The target was a probable inosine/xanthosine triphosphatase from Bacillaceae.

Target sequence: MKIAIGTKNPTKVNAVKAAFASHLPGEFRSINVPSHVSAQPLTDDETMTGAINRAKNALEAEEADIGVGLEGGLIKTEHGYFLCNWGALICKQMKPIVAGGARIIVPDEIGRDVFNGTELGDVMDQYVKKHNVRHHQGAIGIFTNGLVDRTEMFTQLSRLLVGQYLYQKKIKKQL

Starting binder sequence: MNKNLSDEERKEVYKKKFLEKFDELYEKLKKDKSPENLAEIEQLPDLYGDDFWPLGLKKLEKLFQ

Predicted complex (target, then binder):
Amino acid sequence: MKIAIGTKNPTKVNAVKAAFASHLPGEFRSINVPSHVSAQPLTDDETMTGAINRAKNALEAEEADIGVGLEGGLIKTEHGYFLCNWGALICKQMKPIVAGGARIIVPDEIGRDVFNGTELGDVMDQYVKKHNVRHHQGAIGIFTNGLVDRTEMFTQLSRLLVGQYLYQKKIKKQL
Amino acid sequence: MNKNLSDEERKEVYKKKFLEKFDELYEKLKKDKSPENLAEIEQLPDLYGDDFWPLGLKKLEKLFQ
């Protein structure tokens, strides 16, 4: 079985491998593919579309059995601005599998600046300087006081994808 | 604010900022190969876009040969 991962992002690639390897024996291939959404998705729908597109494009580019895509974004709600993450798994004989990952609120100053067009990287640089926090933890690590890191966040999302795949394969075999 | 940028121009701004930040963090990592410094550079695709990560990958591979 060939499993294509639609990004070269090392933490995402390692998370997918860690979640999938004991359940789906095969070859993992990472490949940089277009999301066809903005570099900074600003809605759940745009973020989800990015994940689906990466999964589809990876599947096609590697002529794989499974394509996987992960995409991050930010959303605005009545309750504030939230980090969001979406994942997709595409397999020819199945309906697309999609899952939502971790959601956490971010400080309003971050959300406002990003939604006004400032790059998330620059906004986070300003925030970490202002508050003298450790940058290496990423946004998820900073705002959870180090209790959740990027590896854990992407691994949980990847487990949601492979778990749904295994369940749907199980039910399809019984028909 | 950069209110007159096209999507392509905005992508180019993201690419330039990625490369500038990558070079800064790469020099730090060269001096100290700690897990913390590696994690800091590896988060850059989340902040500027996954598509730009390959632009720095060759340098990182050389550093850890």

All structures and changes in binding were predicted by computer, not measured at the bench.

In comparison to the starting sequence, the trial 1 binder, carrying leucine in place of Met1 and serine in place of Asp46, showed a large loss of predicted affinity. Met1 had no lasting contact, whereas Asp46 had hydrogen-bonded to target Asn9, formed a salt bridge with target Arg150 and rested against target Phe154. The variant could not be placed reliably on the target. Losing the aspartate's charge was the likelier cause, though the mutations were not tested separately.

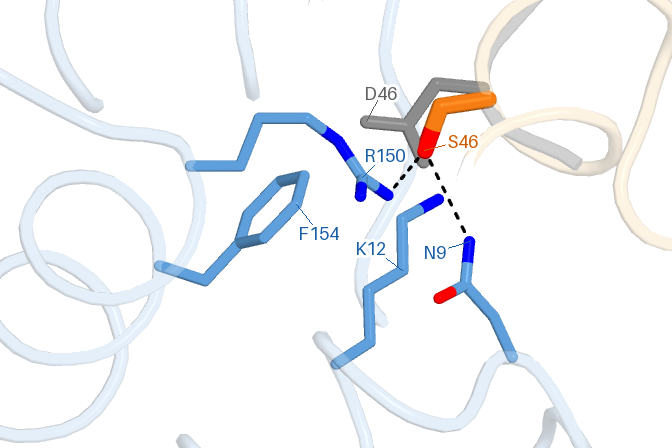
Serine in place of Asp46, with the old side chain gray, the new one orange, and target Asn9, Lys12, Arg150 and Phe154 blue. Throughout, dashed lines are the polar contacts of just the one model drawn; a bond that most other predictions lack is treated as absent in the text.

In trial 2, with serine in place of Glu36 and tyrosine in place of Ala39, the binder's modelled affinity moved downward. The tyrosine lay against target His136, which the alanine had only grazed, but Ser36 and the binder's unchanged Glu40 both lost that histidine. One aromatic ring apparently could not substitute for two glutamate contacts along the second helix.

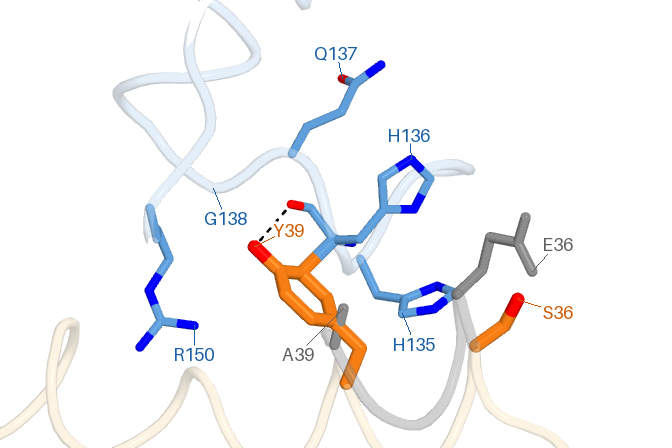
Tyrosine in place of Ala39 and serine in place of Glu36, near target His135, His136 and Gln137.

Glutamine in place of Glu42 and serine in place of Gln43 seemed to diminish predicted affinity in trial 3. Position 42 still touched target Pro10. Ser43 stayed against target Arg150 but lacked the glutamine's hydrogen bonds to target His135, probably because it was too short. Binder Ala39 picked up target Gln137, while binder Glu40 lost target His136.

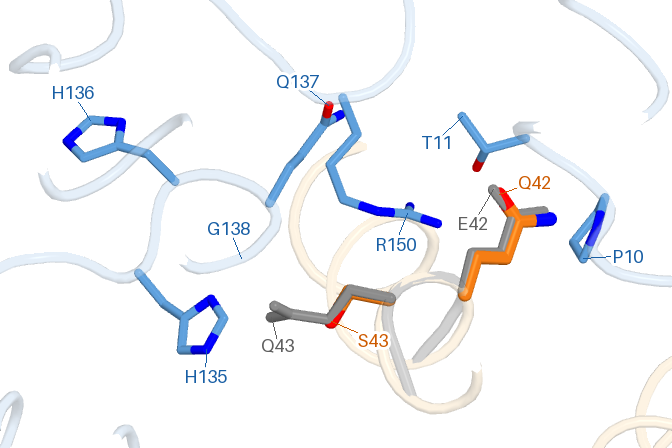
Serine in place of Gln43 and glutamine in place of Glu42, with target Pro10, His135 and Arg150.

Trial 4, with asparagine in place of Glu42 and serine in place of Trp53, was likely an improvement in computed binding. In the binder's loop, serine gave up the tryptophan's contact with target Pro10 but kept the hydrogen bond to the backbone of target Lys8, added one to target Thr7 and settled against target Asn9. A small hydroxyl side chain may have suited this polar target loop better than a bulky ring. Asn42 only skimmed the target, though its share of the gain could not be separated. Nearby, binder Asp51 gained a hydrogen bond to the backbone of target Ser35. This variant replaced the starting design as the parent sequence.

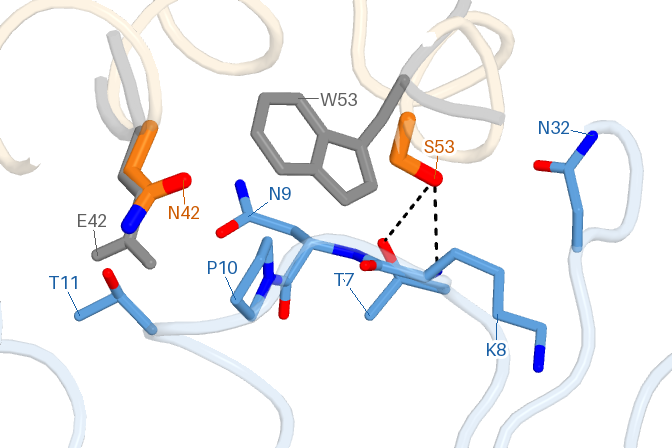
Serine in place of Trp53 and asparagine in place of Glu42, beside target Thr7, Lys8, Asn9 and Pro10.

For asparagine in place of Lys17 and isoleucine in place of Ala39, in trial 5, predicted binding was much lower. Lys17, on the first helix, had formed a salt bridge with target Asp122, and the neutral asparagine hydrogen-bonded to target Glu119 instead. Binder Tyr48 also lost its bond to the Asp122 backbone, and Ile39 only brushed target His136 and Gln137. Removing a positive charge from beside an acidic patch plausibly did much of the harm.

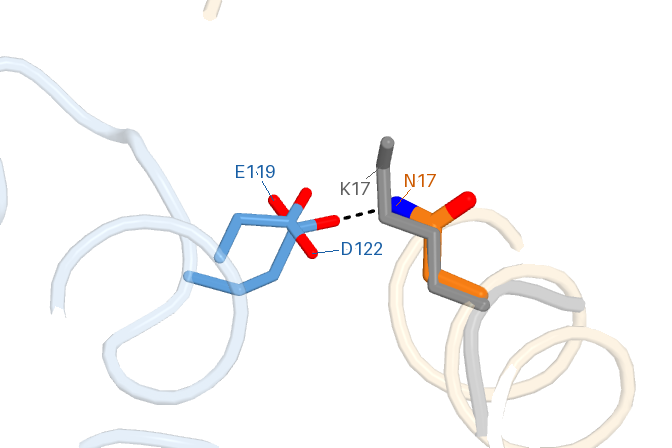
Asparagine in place of Lys17, with target Glu119 and Asp122.

For the trial 6 variant, with proline in place of Val13 and histidine in place of Asn42, expected affinity rose relative to the parent sequence. Position 13 remained at the fringe of target Glu119. His42 lay against target Pro10 and used its backbone to hydrogen-bond to target Arg150, while binder Lys11 gained contact with target Ala39. The ring may have filled space that asparagine left open, or the proline may have adjusted the first helix. Both mutations were carried forward into the new parent sequence.

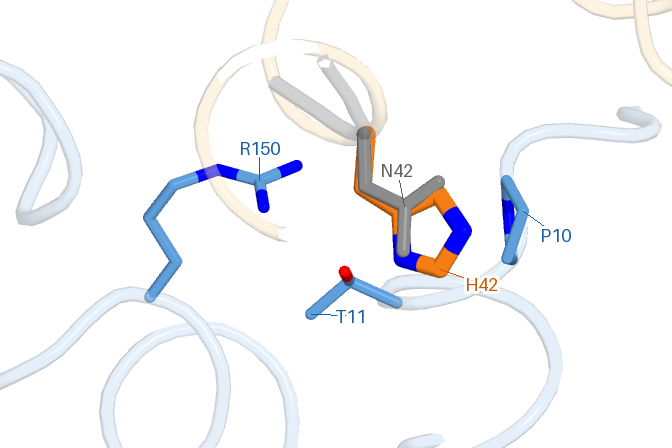
Histidine in place of Asn42, with target Pro10, Thr11 and Arg150.

Compared with that parent sequence, the trial 7 binder, carrying leucine in place of Glu40 and tyrosine in place of Asp51, showed a steep loss of predicted affinity. Glu40 had leaned on target His135 and His136. Asp51, in the binder's loop, had paired with target Arg54 and hydrogen-bonded to target Asn32 and Ser35. No dependable complex emerged, so the loss of either acid could have been responsible.

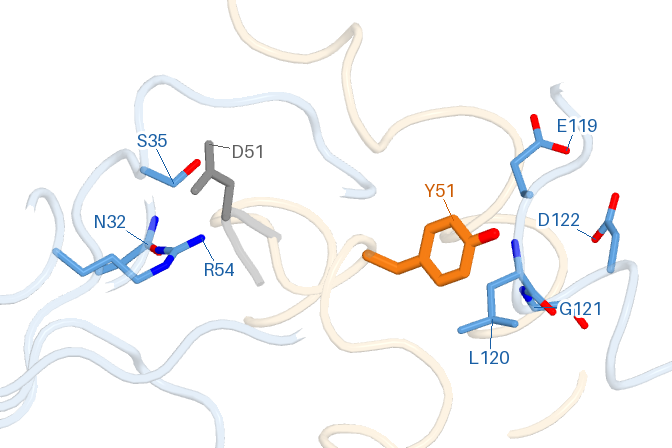
Tyrosine in place of Asp51, laid onto the earlier design's pose near target Asn32, Ser35 and Arg54.

With tryptophan in place of Tyr14 and aspartate in place of Glu40, in trial 8, modelled affinity moved sharply downward. Tyr14 had fitted against target Ala39, Gln40 and Glu119. The variant's position was uncertain, but the larger ring may have crowded that patch, or the shorter acid may have fallen short of the target's histidines.

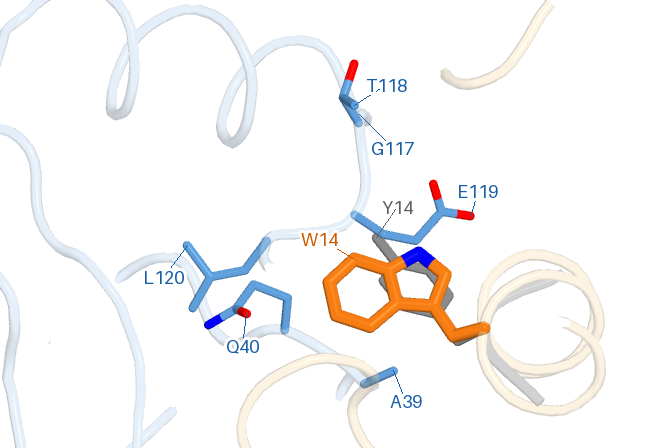
Tryptophan in place of Tyr14, with target Ala39, Gln40 and Glu119.

In trial 9, methionine in place of Pro45 and leucine in place of Asp51 seemed to diminish computed affinity greatly. Pro45 had sat against target Asn9, and no trustworthy arrangement was found without it and the aspartate. Leucine resembles aspartate in shape, but could offer no charge to target Arg54.

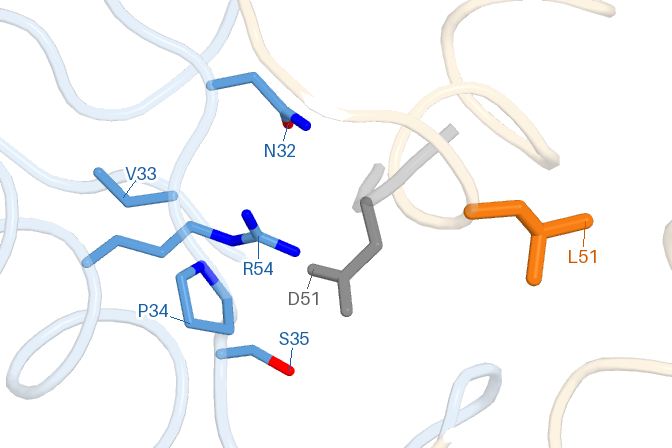
Leucine in place of Asp51, overlaid on the earlier design's pose beside target Asn32, Ser35 and Arg54.

Serine in place of Asp46 with lysine in place of Leu57, in trial 10, was likely a major setback for predicted binding. Leu57, on the third helix, had only grazed target Lys8 and Pro10. As in trial 1, the binder had no well-defined placement. Seeing this with different companion mutations strengthened the inference that Asp46 and its salt bridge to target Arg150 mattered.

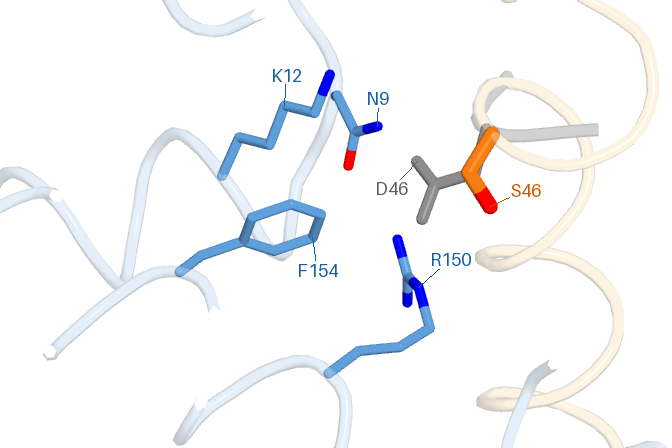
Serine in place of Asp46, laid onto the earlier design's pose with target Asn9, Lys12, Arg150 and Phe154.

For glutamate in place of His42 and methionine in place of Leu47, in trial 11, predicted binding was roughly steady. Methionine preserved the leucine's contacts with target Leu120 and Gly121, including the backbone hydrogen bond, and reached on to target Met124 and Gly138. Glu42 made only glancing contacts, however, and binder Pro45 and Asp46 slipped off target Asn9 and Phe154, respectively. Gains and losses may have cancelled, and the parent sequence was kept.

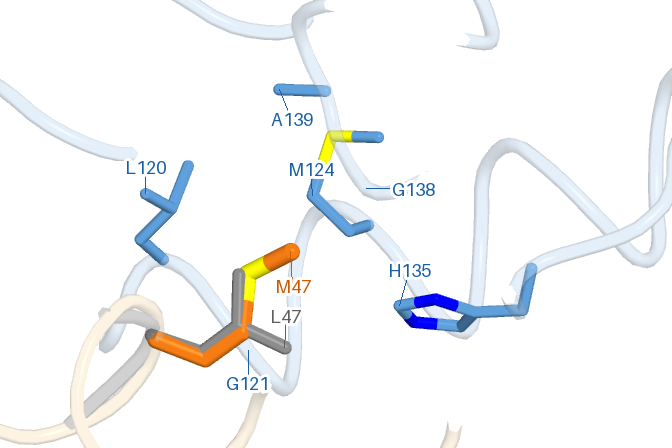
Methionine in place of Leu47, among target Leu120, Gly121, Met124 and Gly138.

For the trial 12 variant, with alanine in place of Leu47 and glutamate in place of Asp51, expected affinity fell far below that of the parent sequence. Ala47 touched target Ala39 instead of Leu120 and Gly121. Glu51 kept only faint contacts, and binder Asp50 took over the salt bridge to target Arg54. The second helix also lost contacts with target His135 and His136. Alanine was perhaps too small to anchor that helix.

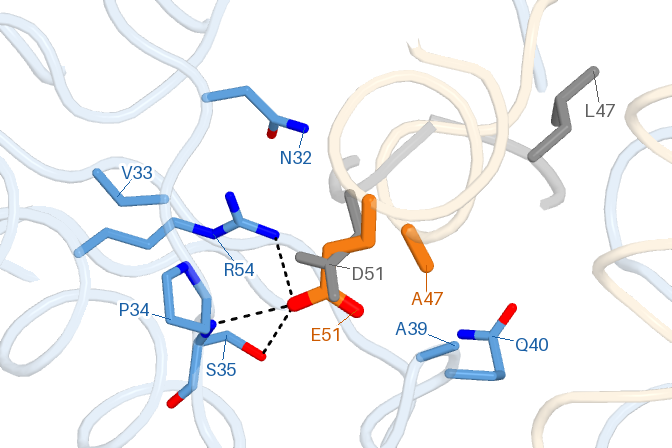
Glutamate in place of Asp51 and alanine in place of Leu47, with target Asn32, Ser35, Ala39 and Arg54.

Against the parent sequence, the trial 13 binder, carrying proline in place of Ala39 and threonine in place of Ser53, showed a large loss of modelled affinity. There were no reliable new contacts to explain it. Proline could have distorted the second helix, or threonine's extra methyl group could have disturbed the hydrogen bonds to target Thr7 and Lys8.

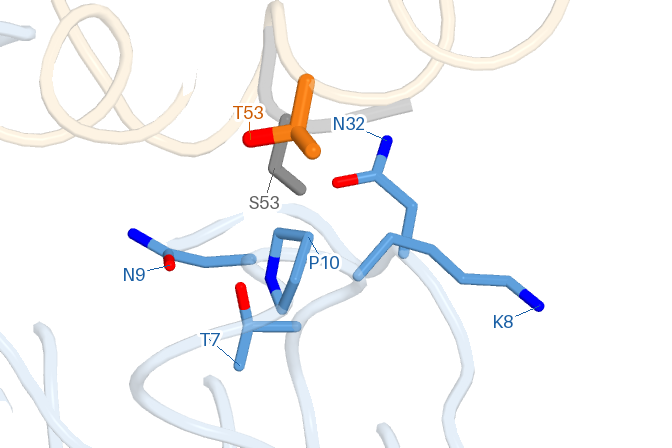
Threonine in place of Ser53, beside target Thr7, Lys8 and Asn9.

In trial 14, with arginine in place of Gln43 and phenylalanine in place of Tyr48, predicted affinity moved far downward. The complex was too uncertain to interpret. Tyr48 had hydrogen-bonded to target Asp122, and phenylalanine lacks its hydroxyl. Arginine, meanwhile, may have disrupted the bonds to target His135 and brought a like charge close to target Arg150.

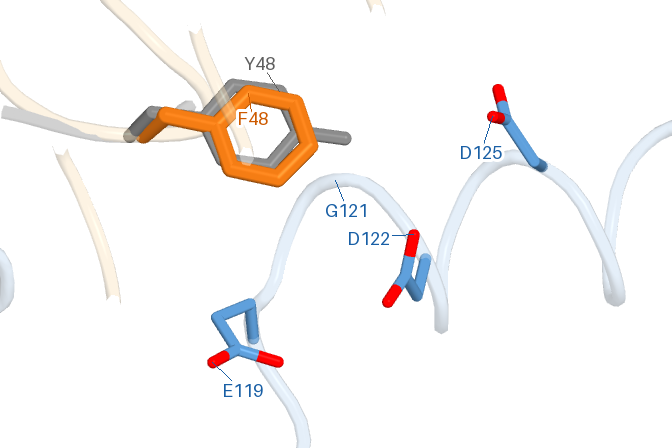
Phenylalanine in place of Tyr48, with target Glu119, Gly121, Asp122 and Asp125.

Arginine in place of Lys21 and glutamate in place of Asp51 seemed to diminish computed affinity in trial 15. Arg21 kept the salt bridge to target Asp125. Glu51 kept the hydrogen bonds to target Asn32 and Ser35 but lost the pairing with Arg54, as in trial 12, suggesting that length mattered as well as charge. Binder Gln43 also lost a bond to target His135, and binder Ser53 traded target Thr7 for the Asn9 backbone.

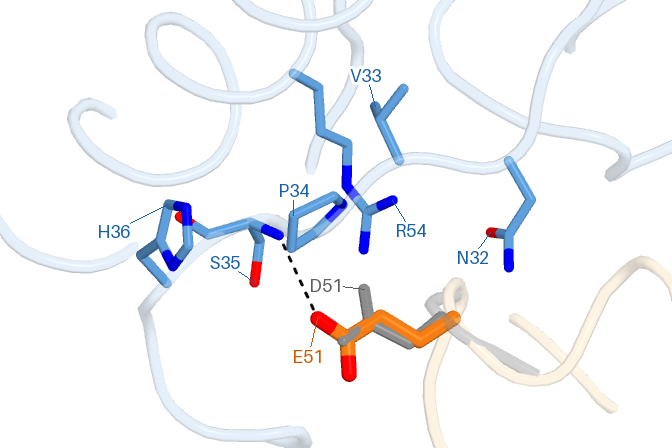
Glutamate in place of Asp51, with target Asn32, Ser35 and Arg54.

Trial 16, with glutamate in place of Lys11 and leucine in place of Pro45, was likely a severe setback for modelled binding. Lys11 had hydrogen-bonded to the backbone of target Val37 and lain along target Ser38 and Ala39. The variant found no convincing fit. A carboxylate cannot donate a hydrogen bond as lysine does, although the loss of Pro45, shared with trial 9, was also a plausible cause.

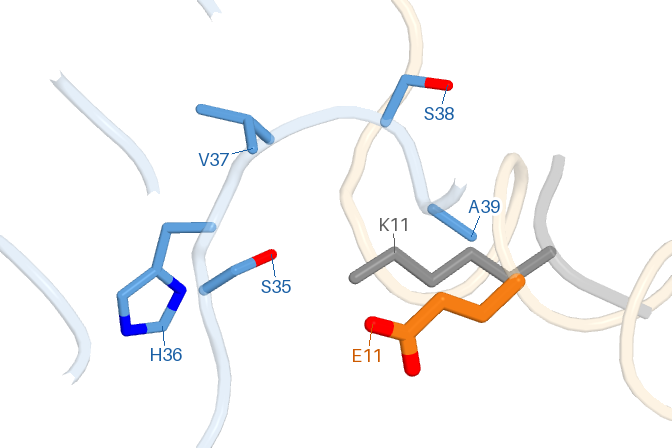
Glutamate in place of Lys11, near target Val37, Ser38 and Ala39.

For histidine in place of Lys21 and asparagine in place of Pro54, in trial 17, predicted binding was much lower. Neither new residue held a lasting contact, so the salt bridge to target Asp125 and the proline's fit against target Lys8 and Asn32 both disappeared. The binder shifted, and its Lys11, Gln43 and Pro45 lost contacts too, suggesting that one or both replaced residues had helped set its orientation.

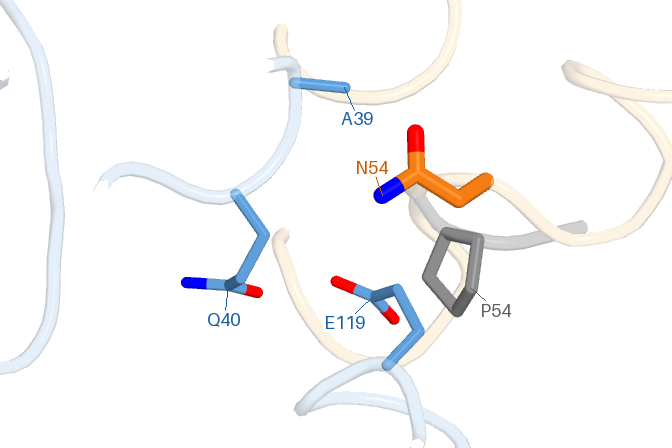
Asparagine in place of Pro54, with the old binder laid onto the new pose and target Ala39, Gln40 and Glu119 drawn.

For the trial 18 variant, with alanine in place of Gln43 and arginine in place of Asp51, expected affinity fell steeply relative to the parent sequence. No clear binding mode emerged. Alanine could not reproduce the side-chain bonds to target His135, and the reversed charge at position 51 probably repelled target Arg54.

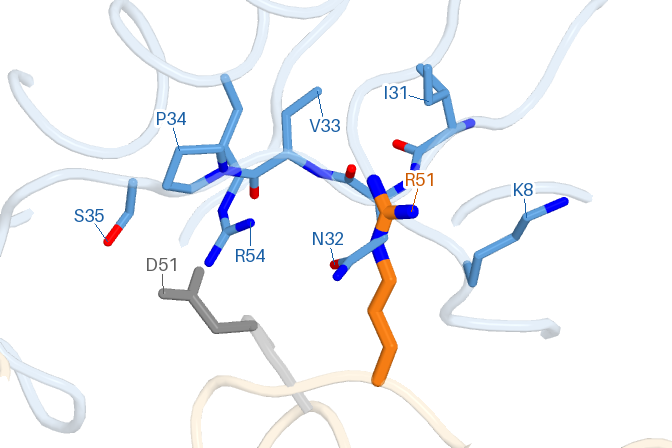
Arginine in place of Asp51, overlaid on the earlier design's pose near target Lys8, Asn32, Ser35 and Arg54.

The best design came from trial 6, with proline in place of Val13, histidine in place of Glu42 and serine in place of Trp53. It was predicted to bind far better than the starting sequence, through a confidently modelled interface.

Final binder sequence: MNKNLSDEERKEPYKKKFLEKFDELYEKLKKDKSPENLAEIHQLPDLYGDDFSPLGLKKLEKLFQ

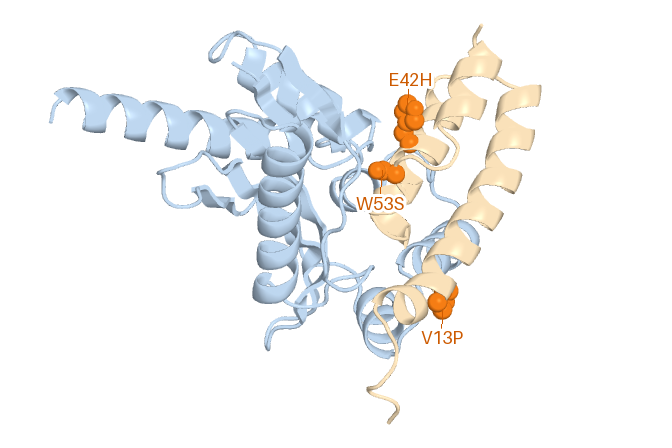
The whole final complex, with the target pale blue, the binder pale orange and the side chains that differ from the start as orange spheres.

Because mutations came in pairs, the preferences at single positions remained inferences. The predictions favored a binder with matched charges: Asp46, Asp50 and Asp51 facing target Arg150, Lys12 and Arg54, and Lys17 and Lys21 facing target Asp122 and Asp125. They also favored hydrogen-bonding side chains at binder Lys11, Gln43 and Tyr48, and a small serine at 53. Close packing came from the binder's Tyr14, Glu36, Glu40, His42, Pro45 and Pro54, along with leucine or perhaps methionine at 47, while position 42 tolerated some variety. The predictions argued against replacing Asp46 or Asp51, even with glutamate at 51, and against neutralizing the first helix's contacting lysines, shrinking residues 43 or 47, or removing the hydroxyl of Tyr48.